# Reshaping an antibody Fv against a small ubiquitin-related modifier

Our target was the small ubiquitin-related modifier (SUMO) from Thalictroideae: MSTVSKRKRGEDSKETSMNHPNHVNLKVKGLDGTEVCYRVKRNLPLGQLLNTYCERQSLEFKTVAFLLNGKRIKERHTPAQLHMEDGDEIDAMLHQGGGGPEV

Our starting binder was this antibody Fv: VH: EVQLAESGGGLVQPGGSLRLSCAASGFTLSSYLMHWVRQVTGNGLEWVSTILLGGKIYYSDSVKGRFTVSRENAKNALFLQINGLRAGDTAVYYCARGGPKLLVISDLWGRGTLVTVSS VL: DIQMTQSPSSLSASLGDRVTITCRASQTIDKYLNWYQQKPGKAPKLLIYGASTLQIGVPSRFSGSGSGTDFTLTISSLQPEDFATYYCQQTEGGLATTFGQGTRLEIK

Let's begin with the site. Binder residues carry H: or L: for the heavy or light chain, and target residues have no prefix. Numbering is sequential along each chain and follows no antibody scheme.

The target's strands offered a hydrophobic patch, L67, M93 and L94, which met CDR-H3, and an acidic pair, E89 and D91, which formed salt bridges with H:K56 in CDR-H2. CDR-L3 lay along the loop from N69 to K74, with its basic side chains. From H95 onward ran a glycine-rich tail.

All structures and outcomes here were computed rather than measured, with each effect judged by comparing predicted interfaces. Each mutant was built on, and compared with, the best design so far, which I'll call the template.

## L:Y32F

Taken on its own, L:Y32F appeared neutral for predicted binding. This CDR-L1 tyrosine had rested against R72, H95 and G97. Phenylalanine, the same ring without the hydroxyl, kept R72 and H95 and let go of G97. That suggested the hydroxyl added little in this pose. The starting design remained the template.

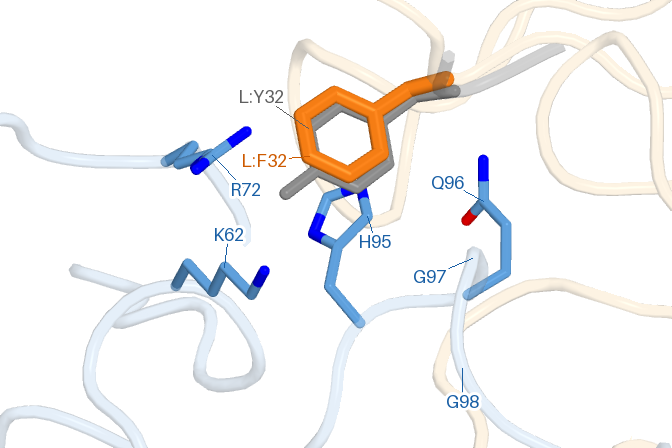
L:Y32F near R72, H95 and G97, with the old side chain in gray, the new one in orange and target residues in blue. Each close-up shows one of several predicted models, with close polar atoms joined by dashes; a bond that most other predictions lack is treated as absent in the text.

## L:A96H

Owing to L:A96H, the modelled complex strengthened. Alanine in CDR-L3 had only grazed G70, whereas histidine lay against G70 and K71 and hydrogen-bonded to the N69 backbone. A larger polar side chain plausibly suited this loop's accessible backbone. The pose also shifted, separating H:L103 from M93 and L:Y32 from G97 and breaking the backbone hydrogen bond between L:G93 and R72. The substitution was carried forward.

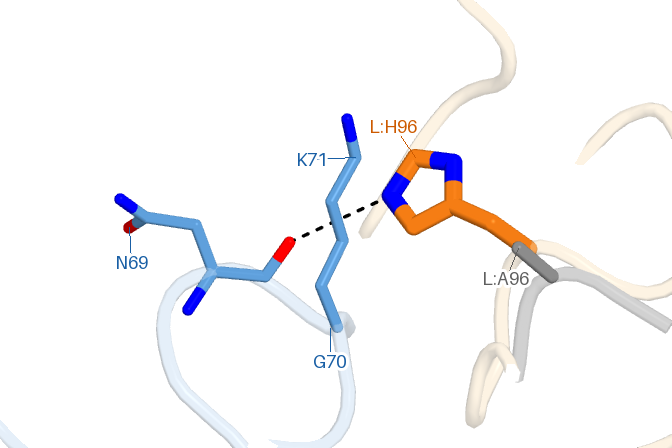
L:A96H beside N69, G70 and K71.

## H:Y58W + H:L102I + L:L33R + L:Y49F

With these four substitutions, the binder was predicted to underperform the template. Tryptophan at H:58 kept tyrosine's packing against N69 and G70 but lost its hydrogen bond to D91. H:I102 brushed L94 and Q96 where leucine had brushed L94 and H95, and the framework ring at L:49 moved from G97 to Q96.

Neither residue at L:33 held a steady target contact. That position usually points into the antibody's core, where arginine would fit poorly, but no single cause could be isolated. The set was dropped.

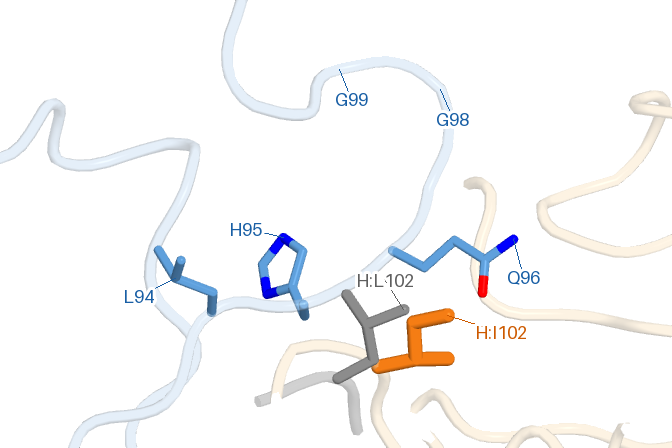
H:L102I with L94, H95 and Q96.

## H:L102Q

By itself, H:L102Q appeared to leave predicted binding unchanged. Leucine had skimmed L94 and H95, and glutamine skimmed L94 and Q96, while neighboring H:L103 regained M93. With so little contact, this CDR-H3 position seemed indifferent to polarity. The template stayed.

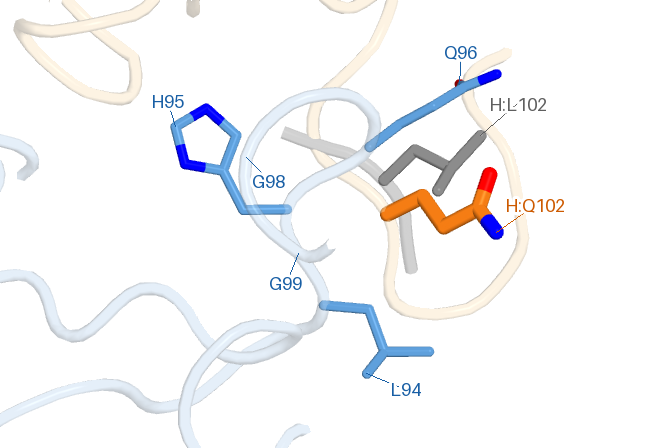
H:L102Q alongside L94, H95 and Q96.

## H:V104L

After H:V104L, the modelled complex held about as well as before. Neither valine nor leucine made a lasting contact from this CDR-H3 position, so the extra carbon apparently had nothing to engage in this pose. The template kept its valine.

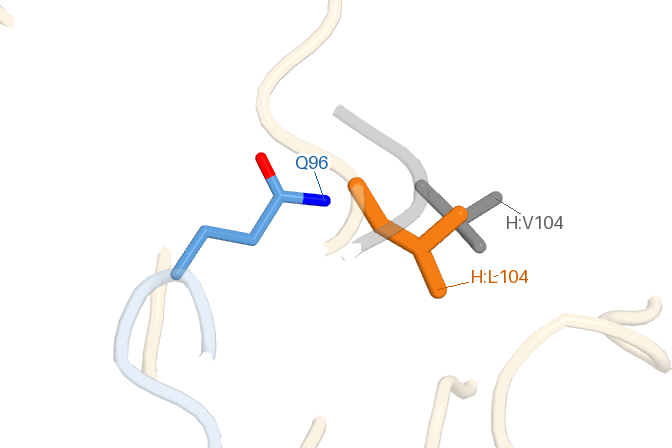
H:V104L with the target's Q96.

## H:Y58S + H:P100F + H:D107E + L:G94T

When this mutant was assessed, its predicted binding fell far below the template's. Beforehand, H:Y58 had engaged N69, G70 and D91, H:D107 had leaned on P101, and L:G94 had lightly touched L67, G70 and R72. H:P100 had no regular partner.

The mutant could not be placed reliably on the target, so I have no new contacts to describe. Removing an aromatic ring might have cost packing, and replacing a proline or glycine might have reshaped a loop, but these were only possibilities. None of the four was kept.

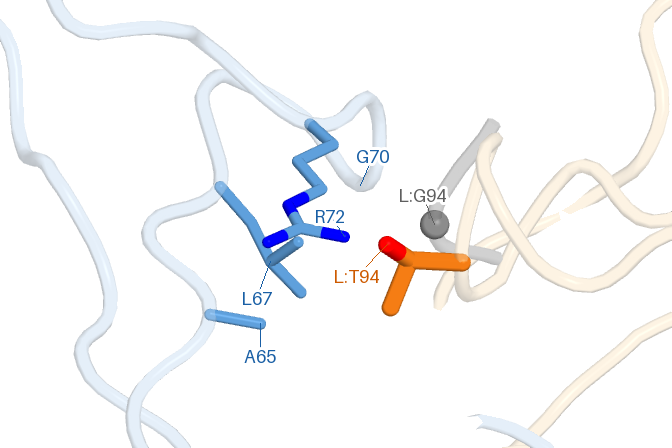
L:G94T near A65, L67, G70 and R72.

## H:K56Y

Taken alone, H:K56Y appeared to disfavor binding strongly in the prediction. Lysine had formed salt bridges with E89 and D91, while tyrosine found no stable partner. The backbone hydrogen bond from L:G93 to R72 returned but evidently did not compensate. Since only one residue changed, the inference was fairly direct: the acidic pair favored a positive charge opposite it. Lysine stayed.

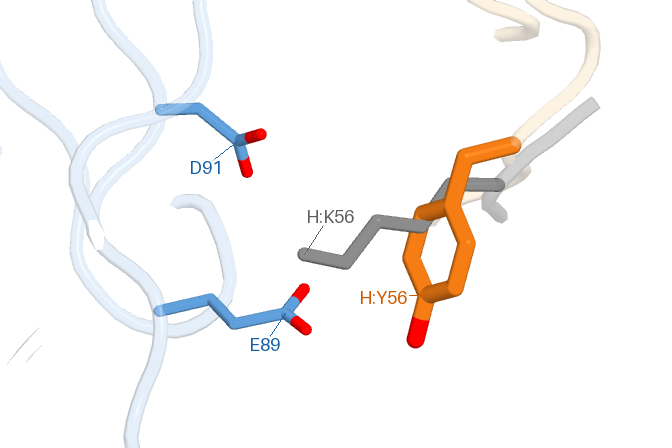
H:K56Y with E89 and D91.

## H:Y58H

With H:Y58H, the complex was expected to hold much as before. Histidine preserved the packing against N69 and G70 and exchanged tyrosine's hydrogen bond to D91 for one to the G70 backbone. The bond to D91 therefore seemed dispensable, and the template was unchanged.

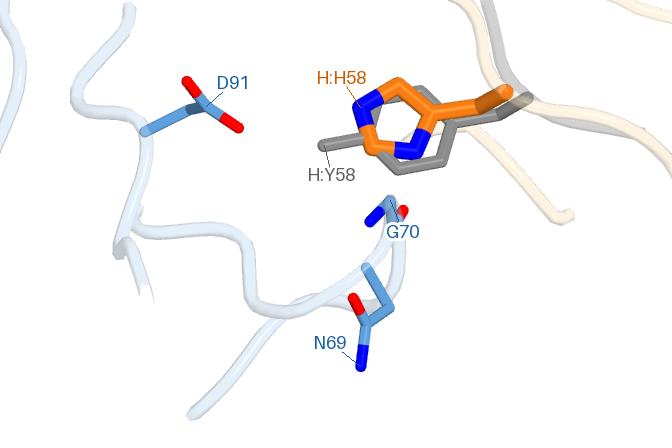
H:Y58H among N69, G70 and D91.

## H:G54Y

Assessed with H:G54Y, the binder outperformed the template in predicted binding. Glycine in CDR-H2 had made no consistent contact. Tyrosine reached K29, D32 and G33 and hydrogen-bonded to D91. The gain probably came from covering unused surface with a broad ring that could also make a polar bond. Notice the contrast with H:56, where tyrosine had displaced salt bridges; here it had no contacts to displace. It joined L:A96H in the template.

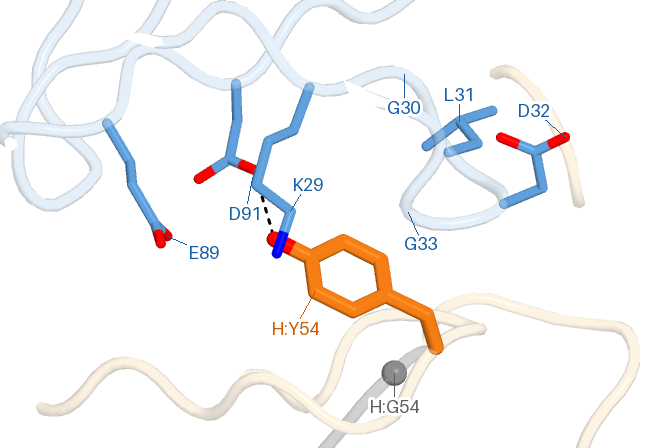
H:G54Y with K29, D32, G33 and D91.

## H:L102Q + H:L103P + H:V104L + L:E92D

Taken together, these substitutions appeared to favor binding in the model. The pose shifted, and CDR-H3 settled along the start of the tail. H:Q102 hydrogen-bonded to the Q96 backbone, where leucine had only grazed L94 and Q96. H:P103 kept leucine's contacts with M93 and H95 and added L94. Position H:104, previously unengaged, now pressed against M93 and H95 and bonded to H95 through its backbone.

The shorter L:D92 retained the salt bridges to R72 and K74 and added a backbone hydrogen bond to R72. Elsewhere, L31 gained packing from H:L33 and a backbone pairing with H:Y54, while H:L52 left M93.

Recall that H:L102Q and H:V104L had each been neutral on an earlier template. Proline may have set the loop in a shape that let them contribute, but it was never tested alone, so the credit belonged to the group. All four were carried forward.

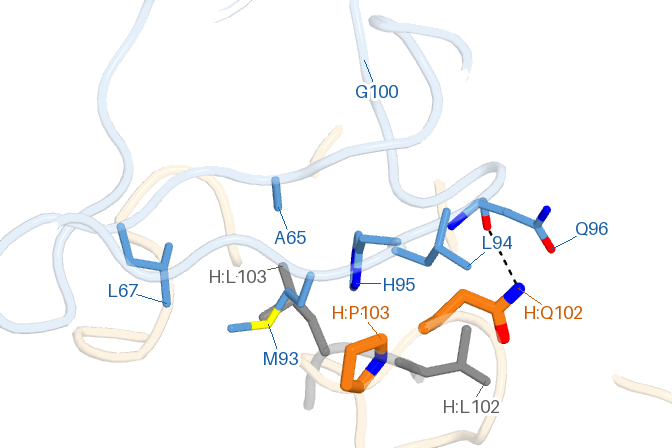
H:L103P and H:L102Q with M93, L94, H95 and Q96.

## H:L52K + H:K101E + H:L104R + L:G50A

Owing to this combination, the modelled complex weakened greatly. In the template, H:L52 had rested on D91, H:K101 had paired its backbone with Q96, H:L104 had covered M93 and H95, and L:G50 had skirted G97 through G99.

No dependable pose emerged for the mutant. Arginine at H:104 might have forced a charge onto a largely hydrophobic surface, although the other charge changes or the added methyl beside the tail could also have mattered. The mutant was discarded.

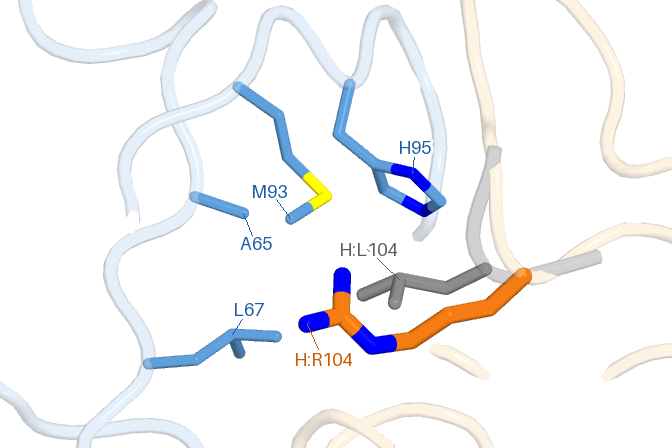
H:L104R laid onto the earlier design's pose, with A65, L67, M93 and H95.

## H:L52Y + H:Y58W + H:L104W + L:Y49R

On assessment, this binder was predicted to trail the template by a wide margin. Some contacts actually grew: H:Y52 kept the packing on D91, hydrogen-bonded to it and reached M93, while H:W104 spread beyond M93 and H95 to A65 and L67.

However, H:104 lost its backbone bond to H95. H:W58 kept N69 but gave up G70 and D91, and L:R49 traded packing on G97 for a faint touch of E102. Although L:Y32 gained P101, L31 lost its packing with H:L53 and its backbone bond with H:Y54, and H:P103 left L94. The larger side chains may together have disturbed a close fit. The template stood.

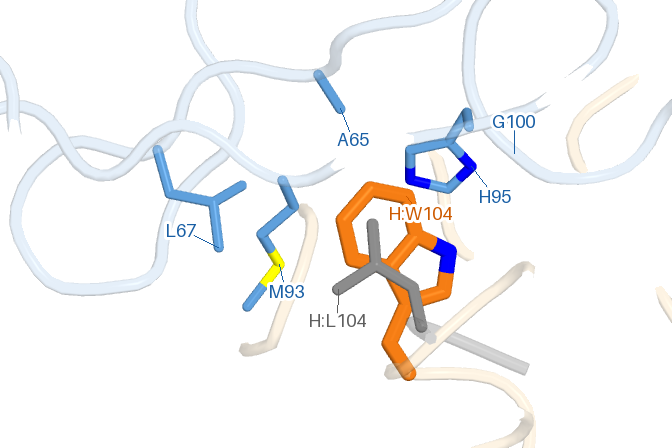
H:L104W with A65, L67, M93 and H95.

## H:P100L

On its own, H:P100L appeared neutral for computed binding. Neither residue engaged the target steadily, and CDR-H3 apparently tolerated losing this proline's constraint. The substitution was not adopted.

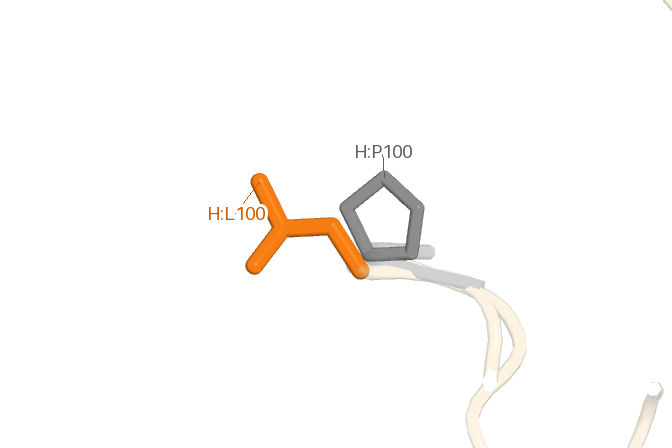
H:P100L, with no target residue close enough to be drawn.

## H:Y58M

Following H:Y58M, the complex kept about the same predicted strength. Methionine retained contact with N69 but lost tyrosine's packing on G70 and its hydrogen bond to D91. Together with the histidine mutant, this suggested that neither that bond nor an aromatic ring was essential here. Tyrosine remained in the template.

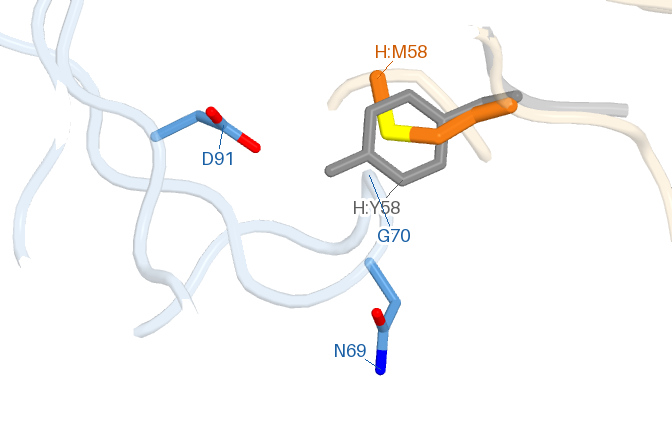
H:Y58M near N69, G70 and D91.

## H:K101L

Assessed with H:K101L, the binder was predicted to perform like the template. Leucine, like lysine, lay against Q96 and shared a backbone hydrogen bond with it, so the charge seemed to matter little. H:Q102 picked up H95 and L:D30 formed a salt bridge with K74, while H:P103 lost L94. The template was retained.

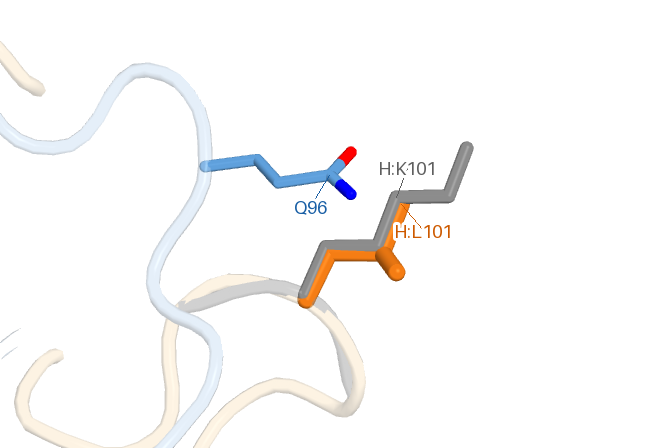
H:K101L beside Q96.

## The resulting design

The best design overall had this sequence: VH: EVQLAESGGGLVQPGGSLRLSCAASGFTLSSYLMHWVRQVTGNGLEWVSTILLYGKIYYSDSVKGRFTVSRENAKNALFLQINGLRAGDTAVYYCARGGPKQPLISDLWGRGTLVTVSS VL: DIQMTQSPSSLSASLGDRVTITCRASQTIDKYLNWYQQKPGKAPKLLIYGASTLQIGVPSRFSGSGSGTDFTLTISSLQPEDFATYYCQQTDGGLHTTFGQGTRLEIK

It carried H:G54Y + H:L102Q + H:L103P + H:V104L + L:E92D + L:A96H. Its predicted binding was far better than the starting design's, and its interface was modelled with confidence.

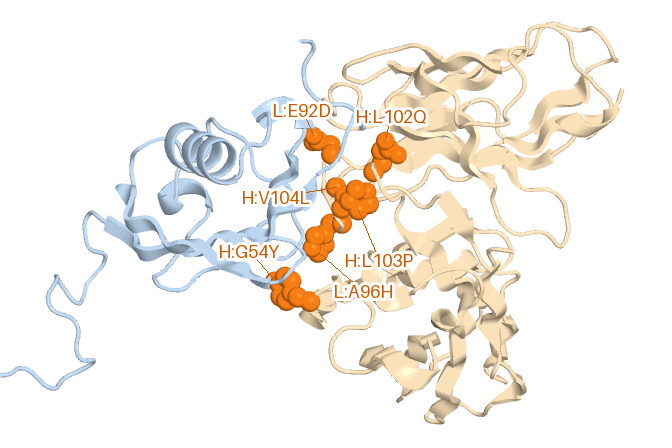
The whole final complex, with the target in pale blue, the binder in pale orange and side chains that differ from the start as orange spheres.

## What this target wanted from a binder

So what should you take away? The clearest evidence came from single substitutions. The predictions favored a positive lysine at H:56 facing E89 and D91, a tyrosine at H:54 spanning the K29 to G33 region and D91, and a histidine at L:96 bonding to the backbone of the N69 loop.

As a group, they also favored polar H:Q102 at the Q96 backbone, compact hydrophobic H:P103 and H:L104 over M93 to H95, and acidic L:D92 opposite R72 and K74. They were more permissive at H:58, H:100, H:101 and L:32, where the single substitutions tried changed little.

The predictions argued against exchanging the charge at H:56 for an aromatic ring. Arginine or tryptophan at H:104 and tryptophan or serine at H:58 also deserved caution, though these appeared only in combinations. Overall, the models favored a binder that matched the target's charged patches and reached unused surface while preserving close backbone contacts along its loops and tail.